# Mutating a minibinder against an Actinomycetes response regulator

The target was a response regulator transcription factor from Actinomycetes.

Target sequence: MSENSPIRVMIADDQPMVRAGFEALLAAQADIDVVGTAADGREAIDVALKNRPDIILMDIRMPNLDGLAAMEEIFRAGLDPAPRTIILTTFDADDYVFTALKGGASGFLLKDAEVDELVDAVRKVHRGGALLAPSITRKVIEDFGAFARSQRRTDPALTEAIASLTDREREVARLVAKGLSNAEVGSTMFLAEPTVKTHVSHILQKLGLRDRTQIVVAAYESGLVEIGED

Starting binder: SRAVRVLKRAVKGFSPEEKREFLRLFKEFLRRYFEENGLDPEDVDGFDVDDDEFWKLLEQYFTPFMTYLLREFRRLRRRQ

Here is the predicted structure of the unmutated complex.
Amino acid sequence: MSENSPIRVMIADDQPMVRAGFEALLAAQADIDVVGTAADGREAIDVALKNRPDIILMDIRMPNLDGLAAMEEIFRAGLDPAPRTIILTTFDADDYVFTALKGGASGFLLKDAEVDELVDAVRKVHRGGALLAPSITRKVIEDFGAFARSQRRTDPALTEAIASLTDREREVARLVAKGLSNAEVGSTMFLAEPTVKTHVSHILQKLGLRDRTQIVVAAYESGLVEIGED
Amino acid sequence: SRAVRVLKRAVKGFSPEEKREFLRLFKEFLRRYFEENGLDPEDVDGFDVDDDEFWKLLEQYFTPFMTYLLREFRRLRRRQ
């Protein structure tokens, strides 16, 4: 139960009924407070800077400035603590899923999700936990894995950065990219969860990455983890 | 309920066209809901988002209506 401050959420979507619907669904939760809404990407930046949400529910396709560009600009603003962005998706926009991950998205939510799924996603991302459900990770890989947006391209800088990881760090990165939580990584590697967190922090530092979701992108782009049936 | 009050406040800020579309979606939802449950549809043509009776009715069907809206959100996005 929320003995603490409620989770501060904002919603960015250009459709008034989507904004109203998500706002009403989240307001039903005692531990969630909707602190702002935005109708386009420019407004989303303004609301995020002013209201300092914990979580941003962000639609990609908005007028004036799309949600990916807005997310990147909000991140560049350097807020502390940084808001975490959950991308609202239908999985029909293949180019946007990988681009959103590369841009720093903390998670994804289907627009037709049940209320419990919406609330669970907000709570999980707020706690810093699992950023991609295994089913979402597999769906992304299956739908786009063979195509040349291309986890197969050689990037010498990324390859060199991956090579700078210790064997422990590479195995942690591999498991994180497969969707395992820190507790699950620890169970698999016989490590205490705080030790896993330290490895993740070192991976982020060595690879110059903003957060845990970016380890997923790096692992697939470098070939550290193979894409499904490629 | 808190959820209905939040929704009502948001709808108050809608343009007249947006209010008409919200009403249309709720009426369409009710017609489908009654048909799917073997019930006779009630006449809902006289409602306005400013009527307290509308919001009492919406509160009664809040959860299935929001489920309907979430599915309509997906459909609306595909068309854009």
């Amino acid at each position: 139960m929320s003995e603490n401050s409620p989770i501060r959420v904002m919603i960015a979507d250009d459709q008034p009924m989507v904004r109203a619907g998500f706002e009403a669904l989240l307001a039903a939760q005692a531990d969630i407070d909707v602190v702002g809404t935005a109708a386009d990407g420019r407004e989303a930046i303004d609301v995020a800077l002013k209201n300092r949400p914990d979580i941003i529910l962000m639609d990609i396709r908005m007028p004036n400035l799309d949600g990916l560009a807005a997310m990147e600009e909000i991140f560049r603003a350097g807020l502390d603590p940084a808001p975490r962005t959950i991308i609202l998706t239908t999985f029909d926009a293949d180019d946007y899923v990988f681009t959103a991950l590369k841009g720093g998205a903390s998670g994804f939510l289907l627009k037709d999700a049940e209320v419990d799924e919406l609330v669970d996603a907000v709570r999980k991302v707020h706690r810093g936990g699992a950023l991609l459900a295994p089913s979402i990770t597999r769906k992304v890989i299956e739908d786009f894995g063979a195509f040349a947006r291309s986890q197969r391209r050689t990037d010498p800088a990324l390859t060199e950065a991956i090579a700078s990881l210790t064997d422990r760090e590479r195995e942690v990165a591999r498991l994180v990219a497969k969707g395992l939580s820190n507790a699950e990584v620890g169970s698999t590697m016989f490590l205490a969860e705080p030790t896993v967190k330290t490895h993740v922090s070192h991976i982020l530092q060595k690879l110059g990455l903003r957060d845990r979701t970016q380890i997923v992108v790096a692992a697939y782009e470098s070939g550290l983890v193979e894409i499904g049936e490629d | 309920s808190r959820a209905v009050r939040v929704l009502k406040r948001a709808v108050k800020g809608f343009s007249p066209e947006e209010k008409r579309e919200f009403l249309r979606l709720f009426k369409e939802f009710l017609r489908r809901y009654f048909e799917e449950n073997g019930l006779d549809p009630e006449d809902v043509d006289g409602f306005d988002v400013d009527d307290d009776e509308f919001w009492k009715l919406l509160e009664q069907y809040f959860t299935p209506f929001m489920t309907y809206l979430l599915r309509e959100f997906r459909r609306l996005r595909r068309r854009q």

Every structure here was predicted, and each verdict on binding came from evaluating those modelled interfaces rather than from measurement.

## Round 1: Ala10 to Phe, Phe73 to Leu

These two binder mutations were strongly disfavored by the calculation, leaving the starting design as the incumbent. Ala10, in helix 1, had rested against target Ala20, and Phe73, in helix 3, against target Met17 and Val18. The mutant could not be placed reliably, so contacts could not show which change was responsible.

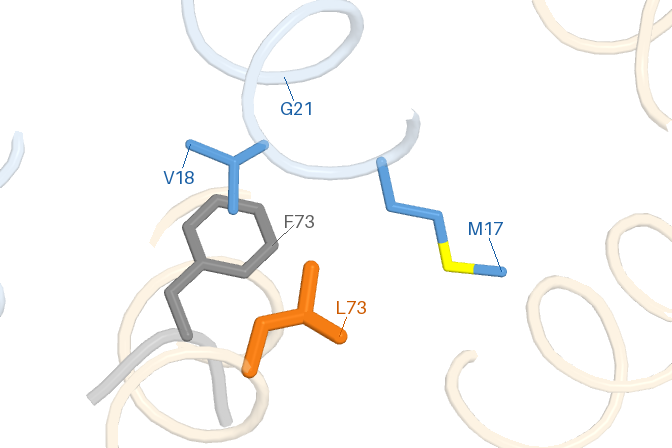
Binder Phe73 to Leu near target Met17, Val18 and Gly21, with the old side chain gray, the new one orange and target residues blue. Dashes in these pictures mark polar contacts in a single prediction; the text follows the consensus of the predictions, so the two can differ.

## Round 2: Thr63 to Lys, Thr67 to Asn, Leu70 to Phe

Predicted affinity was higher with these helix 3 mutations, and all three were carried forward. The threonines had contributed little contact. Lys63 now packed against target Val115 and formed a salt bridge with Asp116, while Asn67 hydrogen-bonded to target Glu114 and the Val115 backbone. Phe70 kept leucine's contact with target Phe22, trading Leu25 for Gly21 and Val115. Both polar pairing and broader packing may have helped.

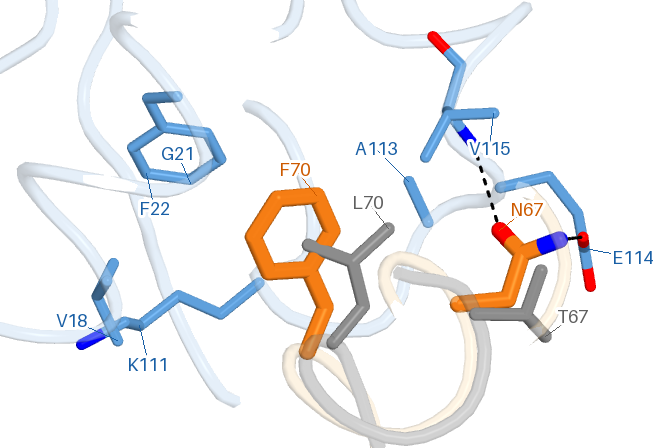
Leu70 to Phe and Thr67 to Asn, with target Gly21, Phe22, Glu114 and Val115.

## Round 3: Met66 to Leu, Arg77 to Glu

This helix 3 pair outperformed the incumbent in silico and replaced it. Met66 had touched only target Gly21, whereas Leu66 also reached the hydrophobic Leu25 and Val115. Arg77 had paired with target Asp14 and Asp59 but sat near the positive Lys111. Glu77 reversed that arrangement, bridging to Lys111 while lying near Asp59. With charges mixed either way, the gain could not be assigned to the reversal alone.

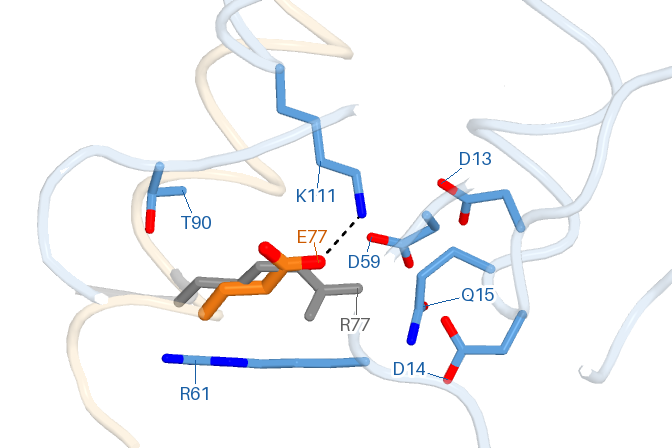
Arg77 to Glu among target Asp14, Asp59 and Lys111.

## Round 4: Ala10 to Arg, Leu69 to Tyr

The calculation disfavored this combination. Arg10 kept target Ala20 and added a salt bridge with Glu23. In helix 3, Tyr69 hydrogen-bonded to the backbone of target Met17 but lost leucine's contact with Val18, as did the neighboring binder Phe70. The new polar bonds apparently did not repay the lost hydrophobic packing.

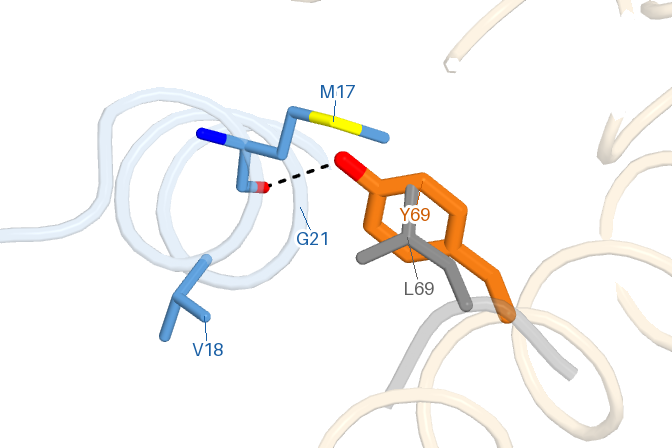
Leu69 to Tyr beside target Met17, Val18 and Gly21.

## Round 5: Phe70 to Tyr, Phe73 to Glu, Arg78 to Ala

Together, these helix 3 mutations were predicted to destabilize the complex. Tyr70 hydrogen-bonded to the backbone of target Leu110 but gave up Val18, Gly21 and Val115. Glu73 bridged to target Lys111, yet lost Met17 and brought negative charge near Asp13, Asp14 and Asp59. Ala78 dropped the salt bridge to target Asp92. Any of these could have hurt.

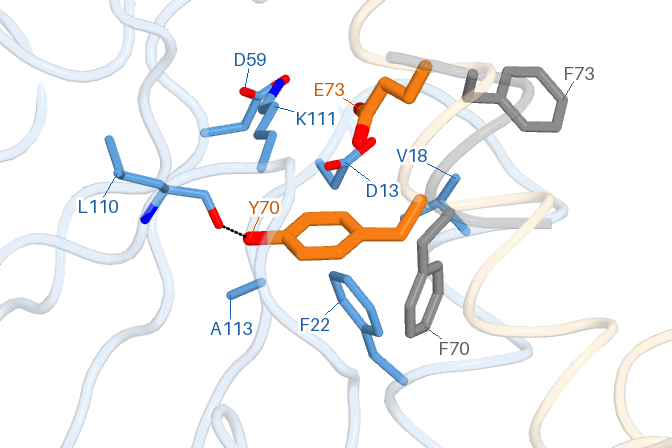
Phe70 to Tyr and Phe73 to Glu, with target Val18, Phe22, Asp59, Leu110 and Lys111.

## Round 6: Glu18 to Trp, Phe70 to Val

Predicted affinity fell below the incumbent's. Trp18, in helix 2, added target Met17 to the existing Pro16 contact. Val70, however, reached only target Phe22, where the phenyl ring had also covered Val18, Gly21 and Val115. Valine was probably too short to span that patch.

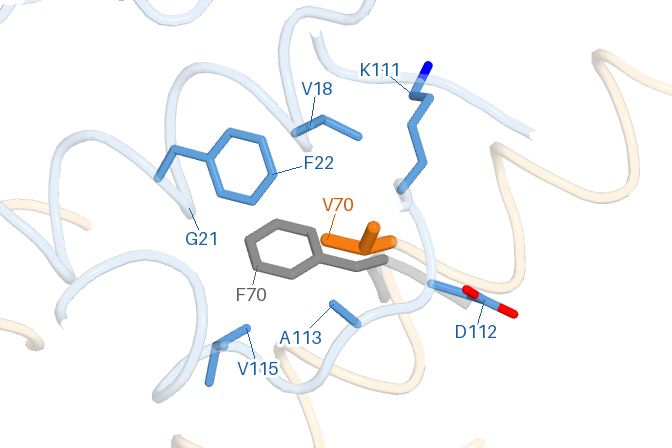
Phe70 to Val facing target Val18, Gly21, Phe22 and Val115.

## Round 7: Ala3 to Ile, Leu66 to Val

This variant underperformed in silico. Ile3, in helix 1, gained packing against target Ala28, but Val66 merely grazed target Gly21 and lost Leu25 and Val115. Binder Phe70 also slipped off target Gly21. Shortening position 66 plausibly cost more than the peripheral contact supplied.

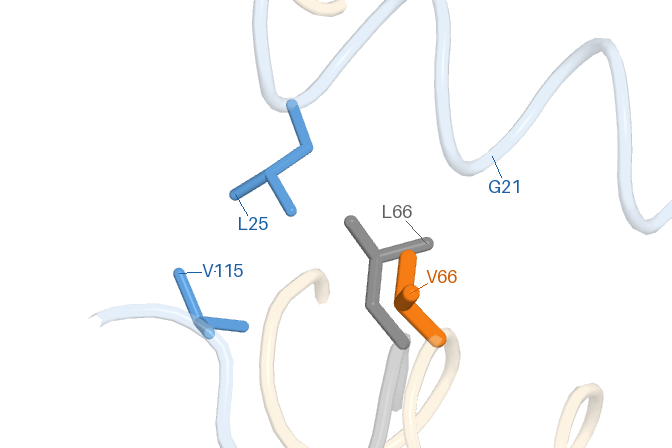
Leu66 to Val near target Gly21, Leu25 and Val115.

## Round 8: Glu18 to Val, Asn67 to Trp, Phe73 to Ile

Predicted affinity was essentially unchanged, and the incumbent stayed. Val18 preserved the contact with target Pro16, and Ile73 matched phenylalanine's contacts with target Gln15, Met17 and Val18. Trp67 exchanged asparagine's hydrogen bonds for one to the backbone of target Asp112. Position 73 therefore did not seem to require an aromatic ring.

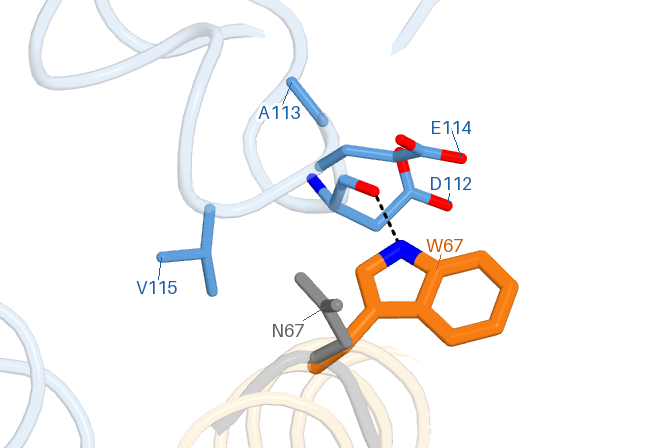
Asn67 to Trp alongside target Asp112, Glu114 and Val115.

## Round 9: Phe14 to Tyr, Arg71 to Asn

The pair was disfavored by the calculation. Phe14, in the loop after helix 1, had covered target Pro16, Met17 and Ala20. Tyr14 hydrogen-bonded to the Pro16 backbone but packed only against Met17, and helix 1 shed several contacts. In helix 3, the shorter, neutral Asn71 lost arginine's salt bridge to target Glu114 and hardly reached Asp112.

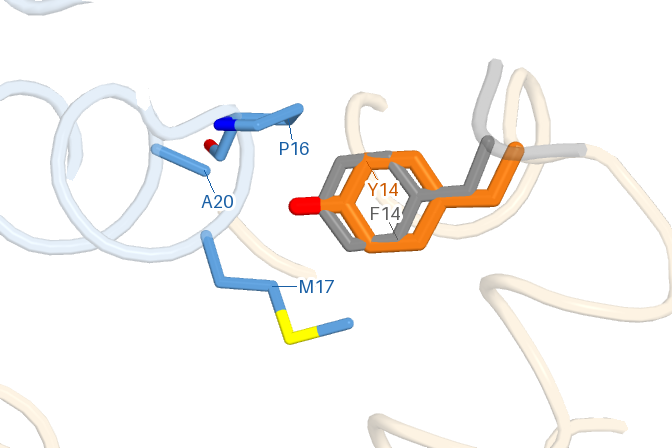
Phe14 to Tyr next to target Pro16, Met17 and Ala20.

## Round 10: Leu66 to Ile, Arg74 to His

The calculation rated this helix 3 variant about level with the incumbent, which was retained. Ile66 kept only target Val115. His74 lost arginine's salt bridge with target Asp112 but packed against Thr90, Lys111 and Asp112. That wider contact may have offset the losses.

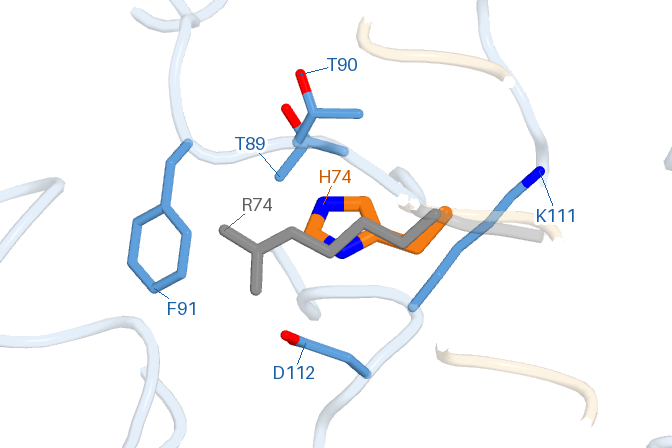
Arg74 to His with target Thr90, Lys111 and Asp112.

## Round 11: Phe70 to Asn, Arg78 to Lys

These mutations were predicted to destabilize the complex. Lys78 conserved the salt bridge to target Asp92, making position 70 the likelier cause. Like valine earlier, Asn70 touched only target Phe22, and its polar amide was a poor match for the nonpolar surroundings.

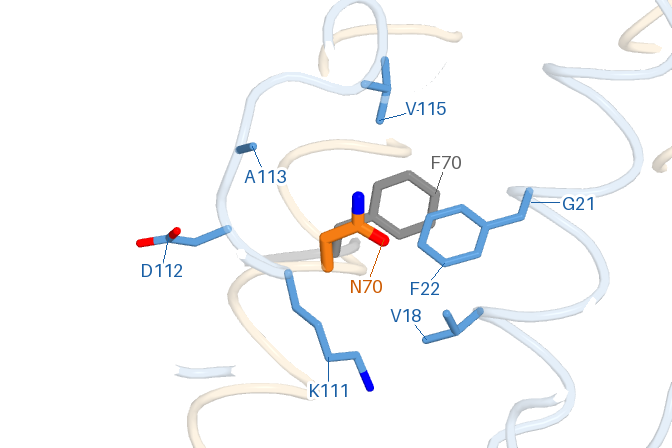
Phe70 to Asn opposite target Val18, Gly21, Phe22 and Val115.

## Round 12: Phe14 to Leu, Asn67 to Val

This combination underperformed badly in silico, and no dependable binding arrangement emerged. Leucine removed the ring that had covered target Pro16, Met17 and Ala20, while valine's side chain could not hydrogen-bond to target Glu114 or Val115. Whether either loss explained the result remained unclear.

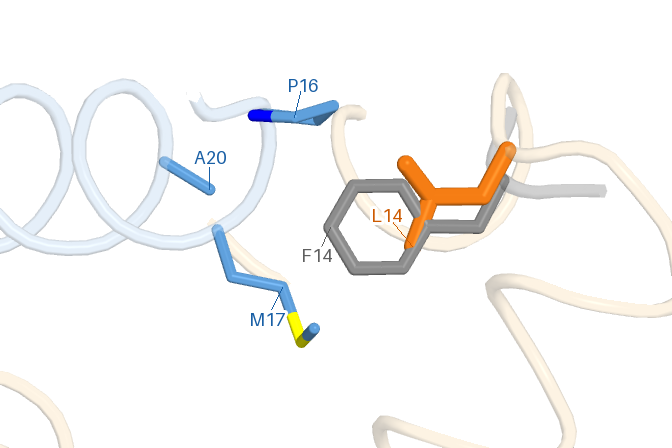
Phe14 to Leu near target Pro16, Met17 and Ala20.

## Round 13: Leu66 to Ile, Leu69 to Phe, Glu77 to Leu

Predicted affinity was lower for this trio. Ile66 touched only target Gly21, and Phe69 swapped target Val18 for Gly21. Leu77 packed against target Thr90 but could not pair with Lys111, and binder Lys63 lost its bridge to target Asp116. Since Ile66 had been tolerated in round 10, the other two mutations were the stronger suspects.

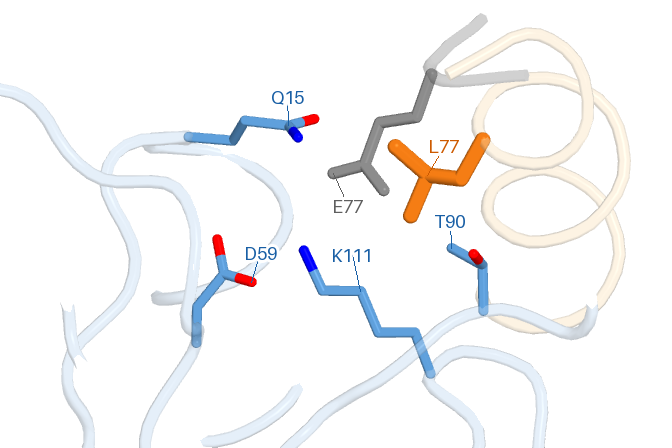
Glu77 to Leu among target Asp59, Thr90 and Lys111.

## Round 14: Leu69 to Asn, Arg71 to Met

The calculation heavily disfavored these mutations. Asn69 lost target Val18 and only brushed Met17. Uncharged Met71 gave up target Asp112 and Glu114, and binder Arg74 also lost its bridge to Asp112. Helix 3 had thus shed both hydrophobic packing and charge pairing.

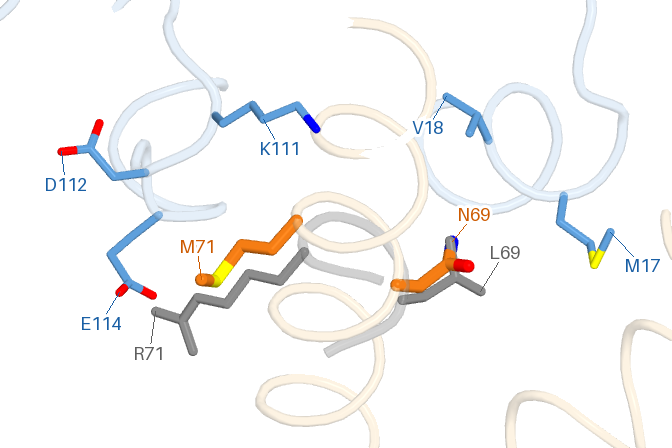
Arg71 to Met and Leu69 to Asn, with target Met17, Val18, Asp112 and Glu114.

## Round 15: Phe22 to Leu, Leu69 to Lys, Arg74 to Leu

Predicted affinity was far lower. Leu22, in helix 2, still touched target Met17, while Leu74 packed against target Lys111 and Asp112 without a salt bridge. Lys69 made no lasting contact, and binder Phe70 and Phe73 lost target Val18 and Met17, respectively. A charge at position 69 probably suited that hydrophobic patch poorly.

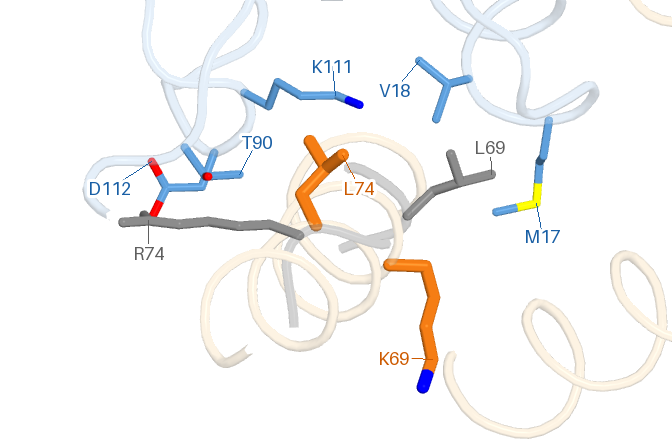
Arg74 to Leu and Leu69 to Lys, with target Met17, Val18, Lys111 and Asp112.

## Round 16: Arg2 to Leu, Phe14 to Met, Phe73 to Asn

This set underperformed the incumbent in silico. Leu2, in helix 1, touched target Ala28 but lacked arginine's hydrogen bond to the Ala27 backbone. Met14 lost target Ala20, and Asn73 lost target Met17. Each mutation surrendered something, so none could be singled out.

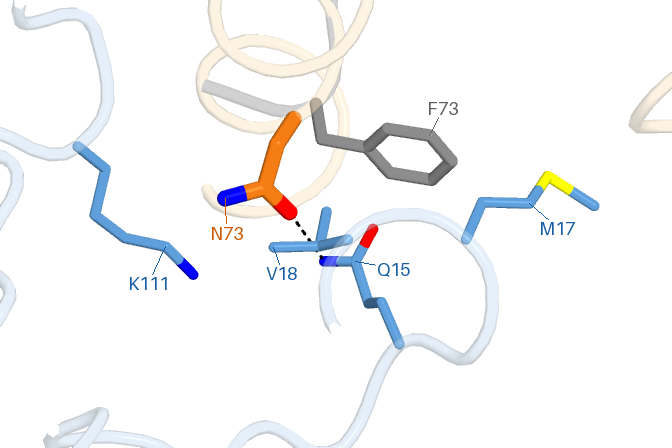
Phe73 to Asn beside target Gln15, Met17 and Val18.

## What the target wants from a binder

The best design was the incumbent from round 3, carrying Lys63, Leu66, Asn67, Phe70 and Glu77. Its predicted affinity was far higher than the starting design's, and its interface was modelled with confidence.

Final binder: SRAVRVLKRAVKGFSPEEKREFLRLFKEFLRRYFEENGLDPEDVDGFDVDDDEFWKLLEQYFKPFLNYLFREFRRLERRQ

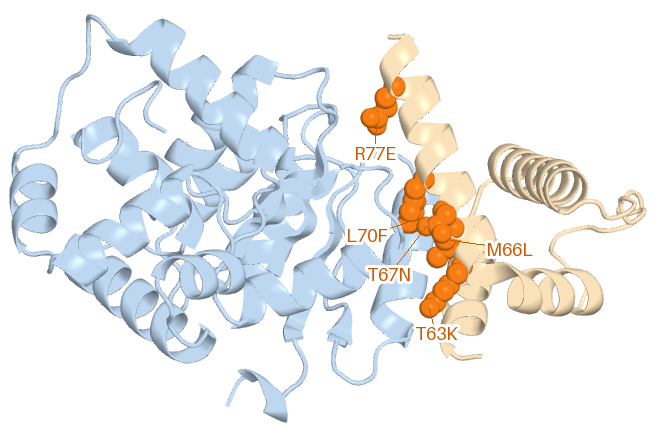
The final complex, with the target pale blue, the binder pale orange and side chains that differ from the start as orange spheres.

The predictions favored hydrophobic coverage of the target helix from Pro16 to Leu25, together with Val115. Binder Phe14, Leu66, Leu69, Phe70 and Phe73 carried much of it. Isoleucine could be tolerated at 66 and 73, whereas every variant replacing Phe14, Leu69 or Phe70 fared worse, although always alongside other mutations. Helix 1 added packing through Val6, Leu7 and a small Ala10.

Around that core, the calculation favored complementary charges: binder Lys63 with target Asp116, Arg71 with Glu114, Glu77 with Lys111, and Arg78 with Asp92. Binder Asn67 and Arg74 also engaged target residues 112 to 115, but tryptophan and histidine, respectively, appeared to be workable substitutes.

The predictions argued against shrinking positions 66 or 70, putting polar or charged side chains at 69, 70 or 73, removing the charge at 71, and trading core packing for an extra hydrogen bond.